# Reshaping a nanobody against glycine cleavage system H protein

The starting design is a nanobody modelled with all three binding loops against glycine cleavage system H protein from Acidobacterium capsulatum.

Target sequence: MAYPANYRYTREHEWIEIDGKTGTVGITDYAQNSLGDIVFVESPKVGDKIEKGKVFGSVESVKAVSDLYAPVSGTVTAVNEELANAPEKINTDAHTAWIMKIELSDAAEAESLLDATAYEAFVKEETGH

Starting nanobody: QVQLQESGGGLVQAGGSLRLSCAASGFTISNYTTGWYRQAPGKEREFVAWIYRRGRTKYADSVKGRFTISRDNAKNTVYLQMNSLKPEDTAVYYCARPLGIFHFGEKYWGQGTQVTVSS

Computed backbone of the complex, before any changes:
Amino acid sequence: MAYPANYRYTREHEWIEIDGKTGTVGITDYAQNSLGDIVFVESPKVGDKIEKGKVFGSVESVKAVSDLYAPVSGTVTAVNEELANAPEKINTDAHTAWIMKIELSDAAEAESLLDATAYEAFVKEETGH
Amino acid sequence: QVQLQESGGGLVQAGGSLRLSCAASGFTISNYTTGWYRQAPGKEREFVAWIYRRGRTKYADSVKGRFTISRDNAKNTVYLQMNSLKPEDTAVYYCARPLGIFHFGEKYWGQGTQVTVSS
């Protein structure tokens, strides 16, 4: 199964796993494959307020840099410190290599996110041309 | 709407300096990665410098030690200070803001400003 069924997805290729009011955020396997070898992740800081659809960080590959967009609004509660020294963990296992954890401020915002089936269909449309 | 407007290009002798400006509208530059690319005649557009949201900078090897990227958040403007200019720096310089992963490799671009370095 390429995309965990309990995750929700953005059209910018971020994933979120929501457990109660806690969200864990990363980028999809499709995203890491499109980016190529990842050499740097600019993460937020614990305590930062983030807004759905706004930039929360950046990812740099050998080919380019892309900004990362927040799937939902909330407060950053943890940052994955492993990515500071080993950003390539995202290439190895994108769906486990989380970037930040947040406390959601508005759980209803997740209703507009893609489920795994919808995200897989979206990726097929993007690549079918 | 997102717009980027470069200025400050011109003709300068080798060894001289120029400061390029990129005025941004439609977004707040301190919230995004922004930077500079350049394109010499007959060549592909190449990376020059980035400044990340939180201020970390990155430079192409060919300009390290000579060029400095910075920004003025109050003026919503990104700068490229170019010192010790060489004829090889002759190019159109473009300000850019990358998009997200969906549009990987795509950027908002300015119109460009010509820099010509005479020997």

Numbering runs sequentially along each chain, without an antibody scheme. In the binder's CDR1 loop, Thr33 hydrogen-bonds to target Ser58 and Asp67. In CDR2, Tyr52 lies across target Phe40, Glu42, Ser58 and Val65. In CDR3, Ile101 nestles among target His13, Ile27, Ala31, Leu35 and Leu68.

All structures and outcomes here are model predictions, untested by experiment. Every swap is in the binder, and each mutant is built from and compared with the best design so far.

## 1. What does swapping tyrosine 52 to isoleucine do?

Predicted affinity is lower. The tyrosine covers a broad patch and hydrogen-bonds to target Glu60, whereas isoleucine reaches only target Glu42. The shorter, branched side chain probably cannot span this surface.

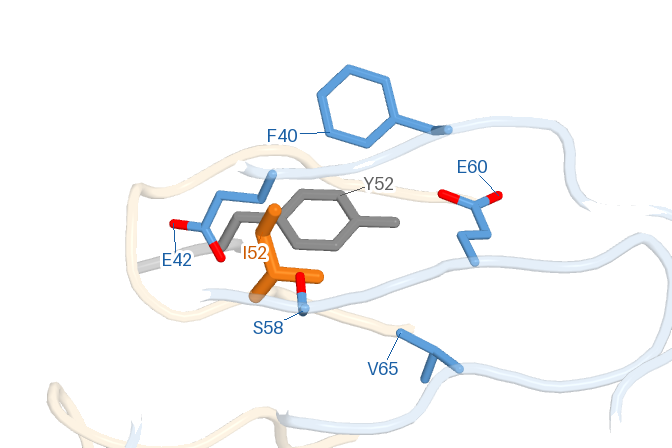
Tyrosine 52 to isoleucine, with the old side chain gray, the new one orange, and target Phe40, Glu42 and Glu60 among the blue residues. Throughout, dashed lines are the polar contacts of just the one model drawn; the discussion ignores those that don't recur across predictions.

## 2. What about arginine 97 to glutamine with glycine 100 to histidine?

The score is about level, so neither swap is kept. Position 97 gives up a marginal contact with target Tyr69. His100 settles against target Glu12 and Tyr69 and bonds to the Glu12 backbone, but binder Ile101 loses its own bond to Glu12, perhaps cancelling the gain.

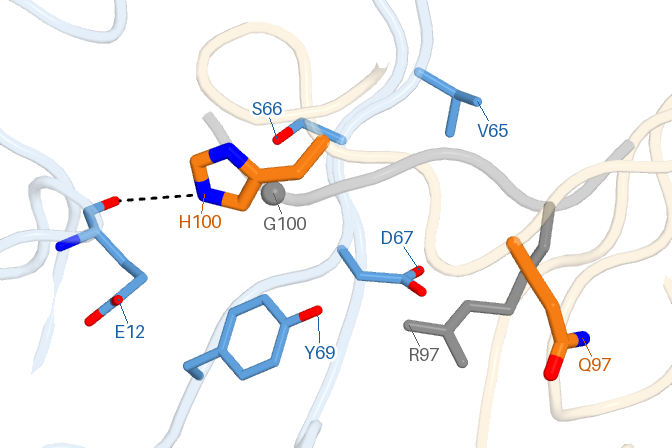
Arginine 97 to glutamine and glycine 100 to histidine, near target Glu12 and Tyr69.

## 3. How do tryptophan 50 to methionine, tyrosine 52 to valine and lysine 58 to histidine fare?

This mutant is far inferior by the score. It removes the CDR2 rings covering target Val65 and the lysine paired with target Glu60. The model cannot place it reliably, and no single swap can be blamed.

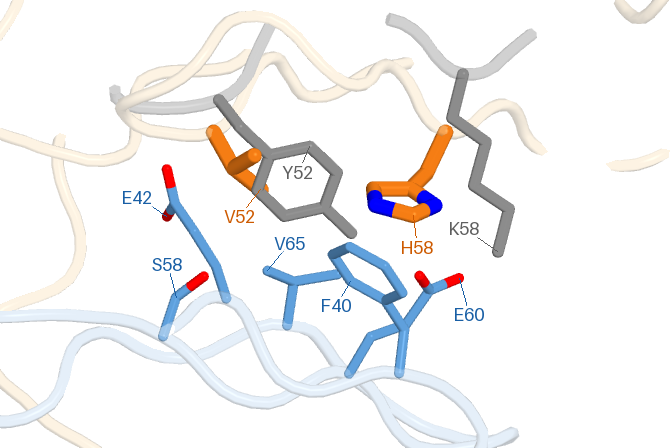
Tyrosine 52 to valine and lysine 58 to histidine, near target Glu60 and Val65.

## 4. What follows from isoleucine 101 to phenylalanine, phenylalanine 102 to glutamate and phenylalanine 104 to threonine?

Predicted affinity is much lower, and the binding geometry is uncertain. A ring at 101 might crowd the hydrophobic pocket, Glu102 might repel target Glu12, and Thr104 offers less nonpolar surface to target Leu35.

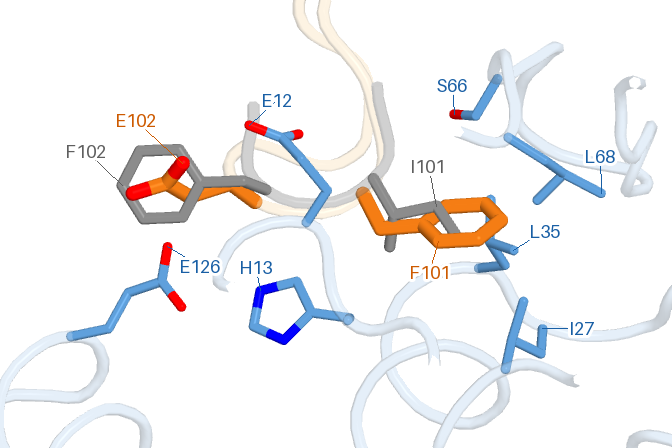
Isoleucine 101 to phenylalanine and phenylalanine 102 to glutamate, near target Glu12, Ile27 and Leu35.

## 5. What if the swaps are arginine 54 to alanine and glycine 100 to serine?

The result is far inferior by the score. Arg54 originally lies against target Glu42 and Lys45, while Gly100 grazes target Glu12 and Asp67. CDR3 may need glycine's flexibility, although histidine is tolerated there in mutant 2. Without a dependable structure, the cause stays open.

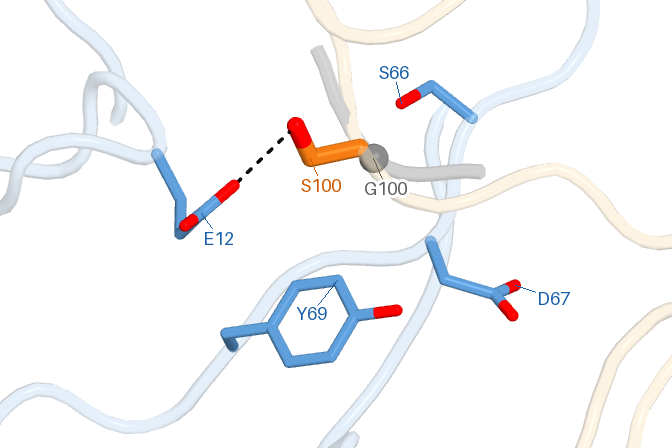
Glycine 100 to serine, near target Glu12, Asp67 and Tyr69.

## 6. How does tyrosine 52 to phenylalanine compare?

It has lower predicted affinity. The ring still covers the same patch, but without the hydroxyl it cannot hydrogen-bond to target Glu60. Binder Thr33 also loses its bond to target Asp67. These polar losses plausibly matter in this setting.

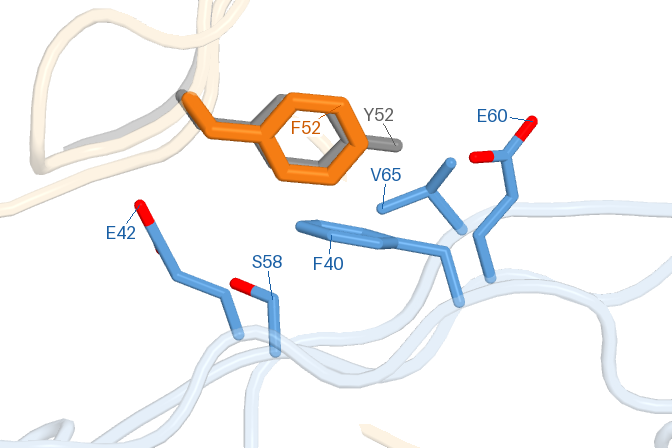
Tyrosine 52 to phenylalanine, near target Phe40, Ser58 and Glu60.

## 7. What comes of threonine 33 to lysine with arginine 53 to asparagine?

Predicted affinity ends up far lower, with no trustworthy placement. The compact Thr33 bonds to target Ser58 and Asp67, and the long Arg53 reaches the backbone of target Phe56. Lengthening one and shortening the other may spoil that fit.

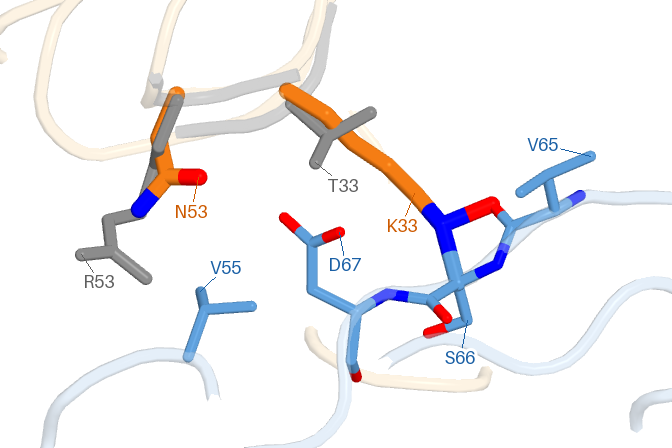
Threonine 33 to lysine and arginine 53 to asparagine, near target Val55 and Asp67, with the old binder overlaid on the new pose.

## 8. What happens with isoleucine 101 to leucine and phenylalanine 102 to serine?

The mutant is superior by the score, and both swaps carry forward. Leucine keeps the pocket contacts and adds target Ser66. Serine gives up target Phe122 and Glu126 but adds a hydrogen bond to target Glu12, a natural partner for a hydroxyl. Either swap could be responsible.

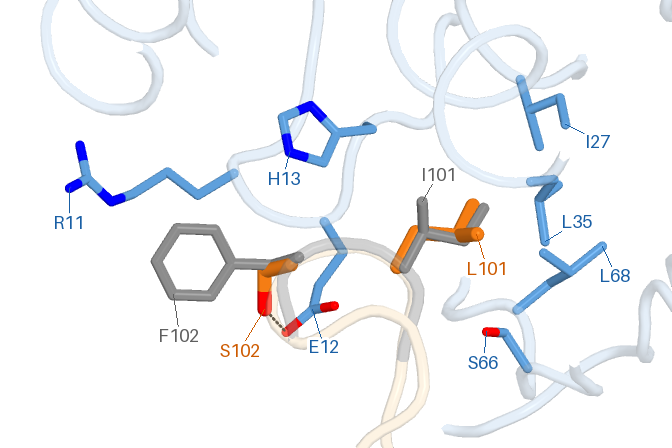
Isoleucine 101 to leucine and phenylalanine 102 to serine, near target Glu12, Leu35 and Ser66.

## 9. What do tyrosine 32 to histidine, tyrosine 52 to phenylalanine and arginine 54 to serine do together?

Predicted affinity is essentially unchanged, and the mutant is set aside. His32 still meets target Val55, Phe52 lacks the bond to target Glu60, and Ser54 hydrogen-bonds to target Glu42. Binder Arg53 takes over Arg54's salt bridge to target Asp48, which may help compensate.

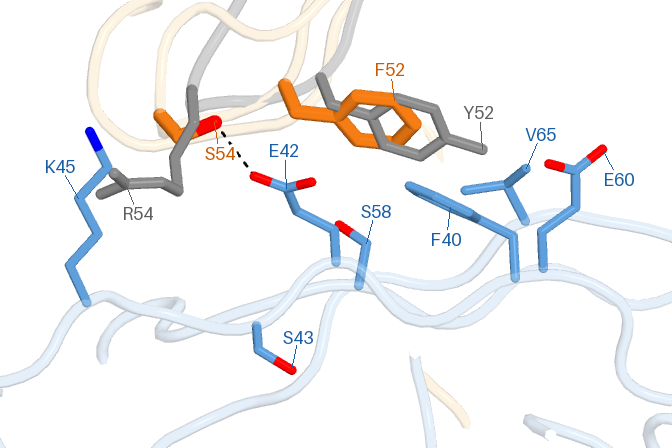
Tyrosine 52 to phenylalanine and arginine 54 to serine, near target Glu42, Lys45 and Glu60.

## 10. What is the effect of threonine 57 to isoleucine?

By the score it is roughly a tie, so threonine stays. Neither side chain holds a lasting contact with the target, which probably explains the indifference despite some shifts among neighbouring CDR2 contacts.

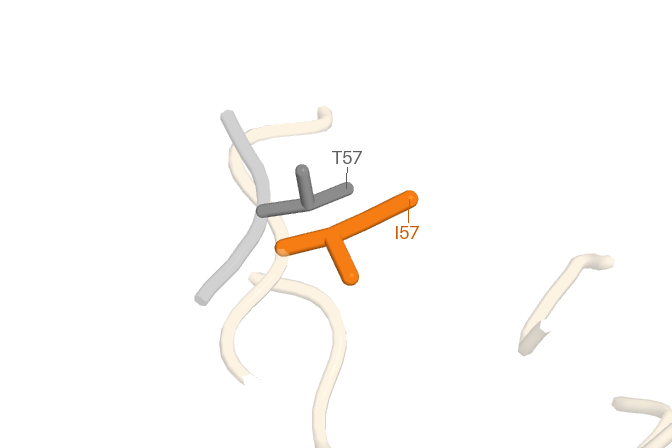
Threonine 57 to isoleucine, with no target residue near enough to draw.

## 11. How about arginine 54 to tyrosine, proline 98 to histidine and serine 102 to glutamine?

Predicted affinity holds about steady, and none is adopted. Tyr54 gains target Pro44 and Phe56 but loses the salt bridge to target Asp48. His98 stays on target Val65, while Gln102 trades a side-chain bond to target Glu12 for contact with target Arg11 and Phe122. The exchanges seem to balance.

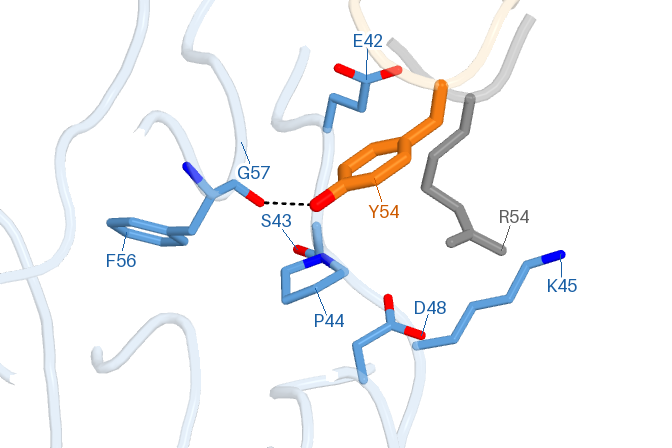
Arginine 54 to tyrosine, near target Pro44, Asp48 and Phe56.

## 12. What does threonine 33 to proline change?

The design becomes inferior by the score. Proline has neither a hydroxyl nor a backbone amide hydrogen, and the hydrogen bonds to target Ser58 and Asp67 vanish. Their loss is the likely cost.

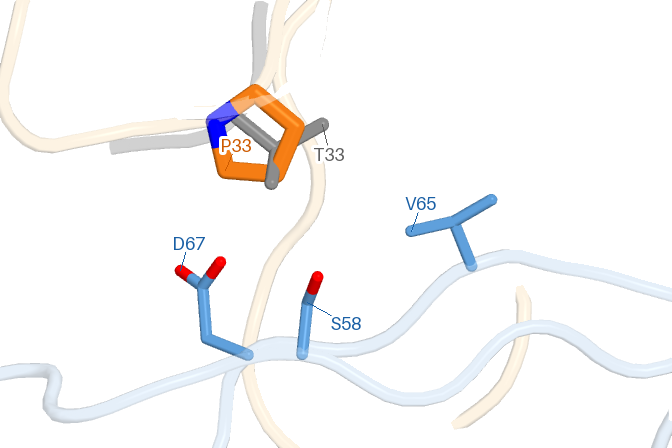
Threonine 33 to proline, near target Ser58, Val65 and Asp67.

## 13. Where do tyrosine 32 to histidine, leucine 99 to asparagine and glycine 100 to asparagine lead?

They lead to much lower predicted affinity. His32 and the Asn99 backbone bond to target Asp67, and Asn100 rests on target Glu12 and Tyr69. However, binder Thr33 and Leu101 lose their backbone bonds to target Asp67 and Glu12 respectively. New contacts may be displacing more valuable ones.

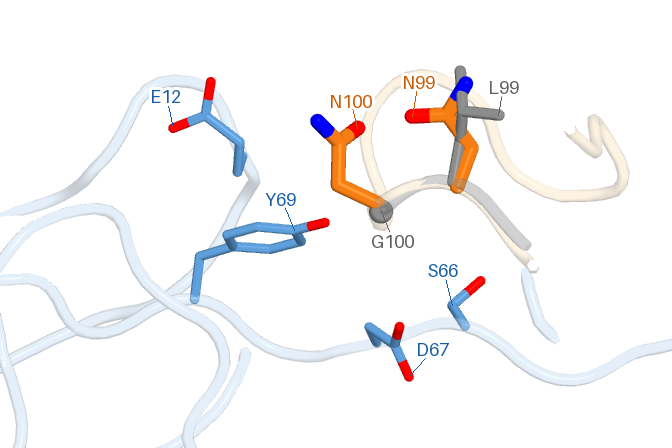
Leucine 99 to asparagine and glycine 100 to asparagine, near target Glu12, Asp67 and Tyr69.

## 14. How does tyrosine 52 to leucine fare with leucine 99 to lysine?

The pair is inferior by the score. Leu52 keeps target Phe40 and Glu42 but loses Ser58, Glu60 and Val65, while position 99 only skims the target either way. As in mutant 1, the missing ring is a suspect, though it is not isolated here.

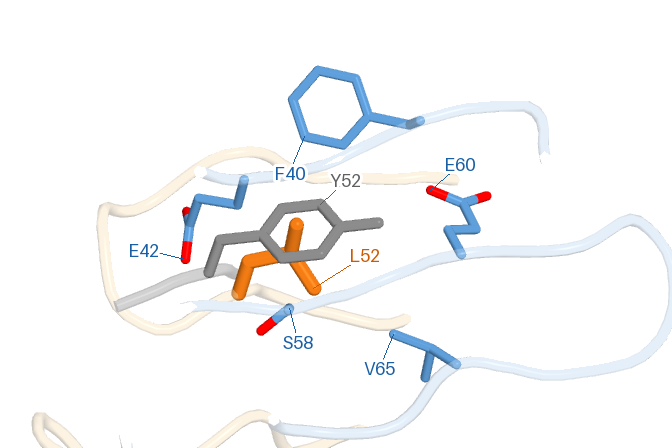
Tyrosine 52 to leucine, near target Phe40, Glu42 and Ser58.

## 15. What does swapping phenylalanine 104 to isoleucine do?

Predicted affinity is higher, making this the best design so far. Isoleucine keeps target Ser34 and Leu35 and lets go of target Lys63 and Ala64. A smaller hydrophobic group may sit more comfortably against this helix, but the contacts alone do not explain the gain.

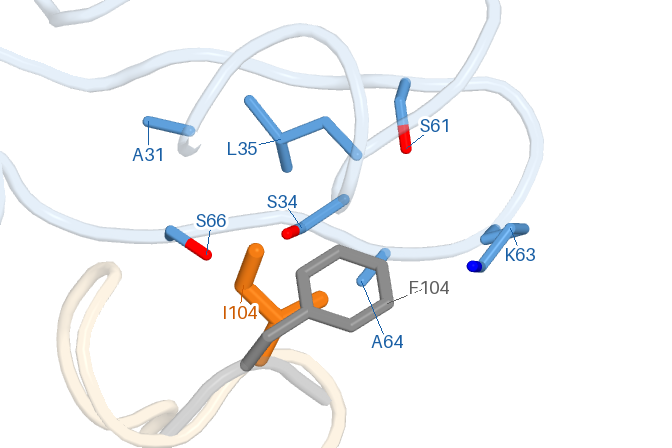
Phenylalanine 104 to isoleucine, near target Ser34, Leu35 and Lys63.

## 16. What about arginine 56 to valine?

The score hardly moves, and arginine is retained. Both side chains lean on target Phe40, suggesting that nonpolar surface is enough for that contact.

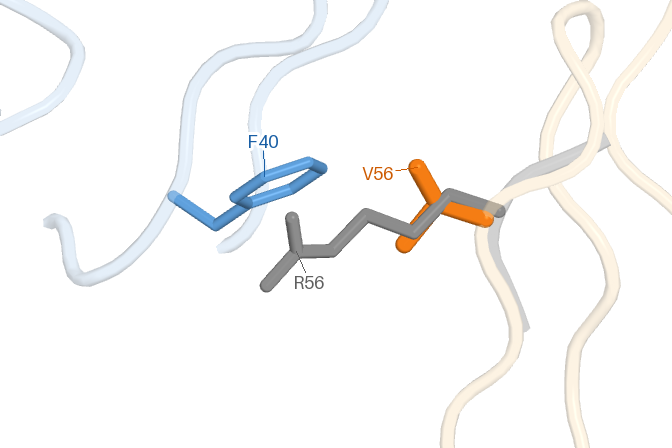
Arginine 56 to valine, beside target Phe40.

## 17. What comes of tyrosine 52 to phenylalanine, arginine 54 to serine and histidine 103 to arginine?

This combination is superior by the score and carries forward. Phe52 keeps only target Glu42 and Ser58. Ser54 hydrogen-bonds to Glu42 and removes a positive charge beside target Lys45, while binder Arg53 and Arg56 form salt bridges with target Asp48 and Glu42 respectively.

Better charge matching may help. Yet the same swaps at 52 and 54 give no net gain in mutant 9, so the surrounding sequence appears to matter, possibly including Arg103, although it makes no persistent target contact.

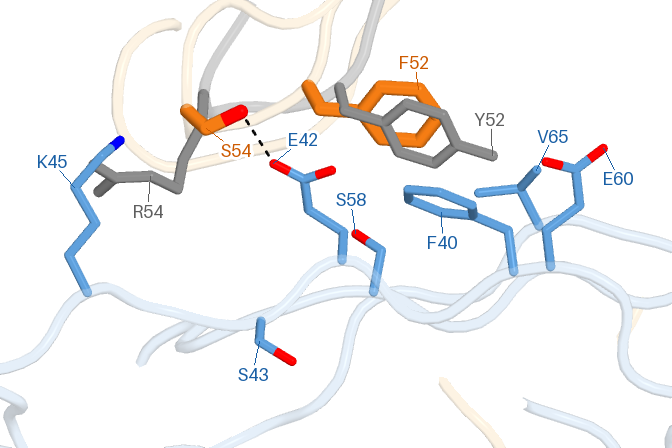
Tyrosine 52 to phenylalanine and arginine 54 to serine, near target Glu42, Lys45 and Ser58.

## 18. What happens with tyrosine 32 to lysine, serine 54 to tyrosine and proline 98 to arginine?

Predicted affinity is far lower. Arg98 gains a salt bridge to target Asp67, but Lys32 moves from target Val55 to Gly53 and Tyr69, and Tyr54 from target Glu42 to Lys49 and Ile50. These new partners suggest the binder has slid out of place.

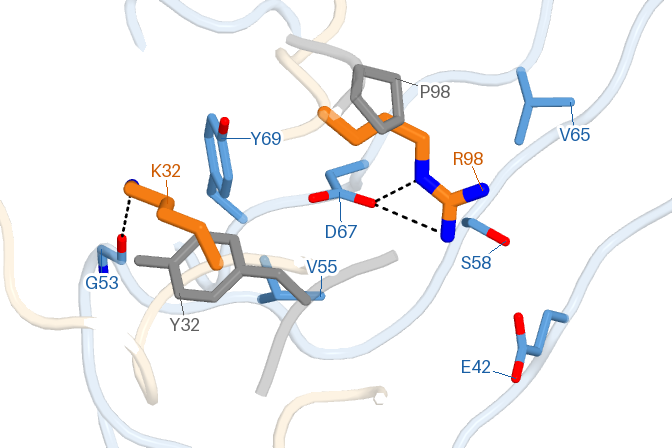
Tyrosine 32 to lysine and proline 98 to arginine, near target Val55, Asp67 and Tyr69.

## 19. How do tyrosine 32 to methionine, proline 98 to valine and leucine 99 to asparagine compare?

Together they are inferior by the score. Met32 keeps target Val55, and Val98 and Asn99 engage target Asp67. Meanwhile binder Thr33 and Phe52 lose contacts with target Ser58, and binder Trp50 leaves target Val65, which may outweigh the additions.

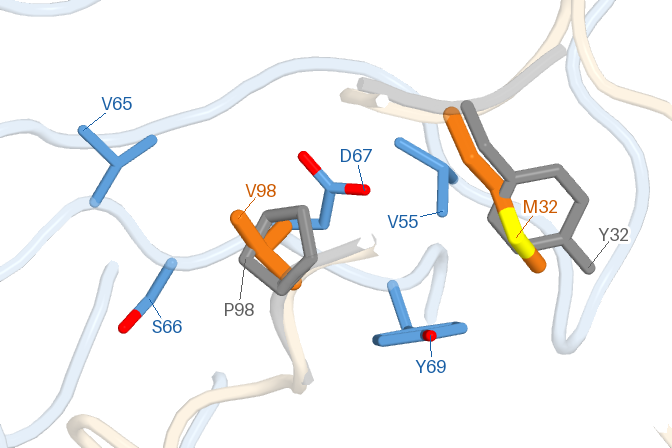
Tyrosine 32 to methionine and proline 98 to valine, near target Val55, Val65 and Asp67.

## Which design comes out ahead?

Mutant 17 is best overall, with a confidently modelled interface and much higher predicted affinity than the start. It carries Phe52, Ser54, Leu101, Ser102, Arg103 and Ile104.

Final nanobody: QVQLQESGGGLVQAGGSLRLSCAASGFTISNYTTGWYRQAPGKEREFVAWIFRSGRTKYADSVKGRFTISRDNAKNTVYLQMNSLKPEDTAVYYCARPLGLSRIGEKYWGQGTQVTVSS

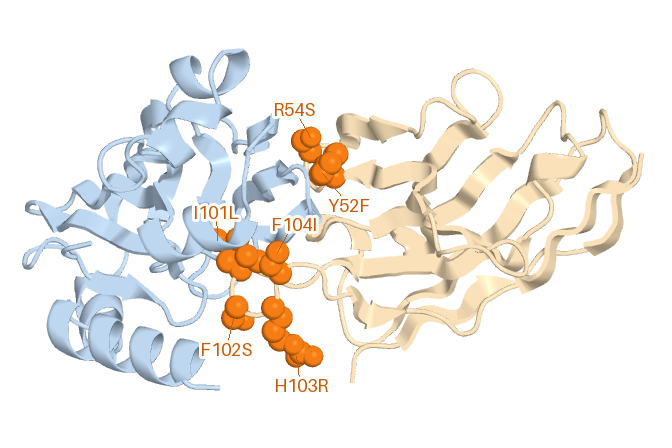
The final complex, with the target pale blue, the binder pale orange and the changed side chains as orange spheres.

## What does this target want from a binder?

In CDR3, the predictions favor aliphatic side chains: leucine at 101 in the pocket lined by target Ile27, Leu35 and Leu68, and isoleucine at 104 against the helix. A neutral polar residue suits 102, with the backbones of 101 and 102 bonded to target Glu12.

Along the target's strands, they favor threonine at binder position 33 for hydrogen bonding and an aromatic ring at 52, with phenylalanine succeeding only alongside other swaps. Serine fits at 54 in that combination, while binder Arg53, Arg56 and Lys58 complement target Asp48, Glu42 and Glu60.

The predictions discourage proline at 33, aliphatic residues at 52, and combinations that gain contacts around target Asp67 at the expense of established hydrogen bonds.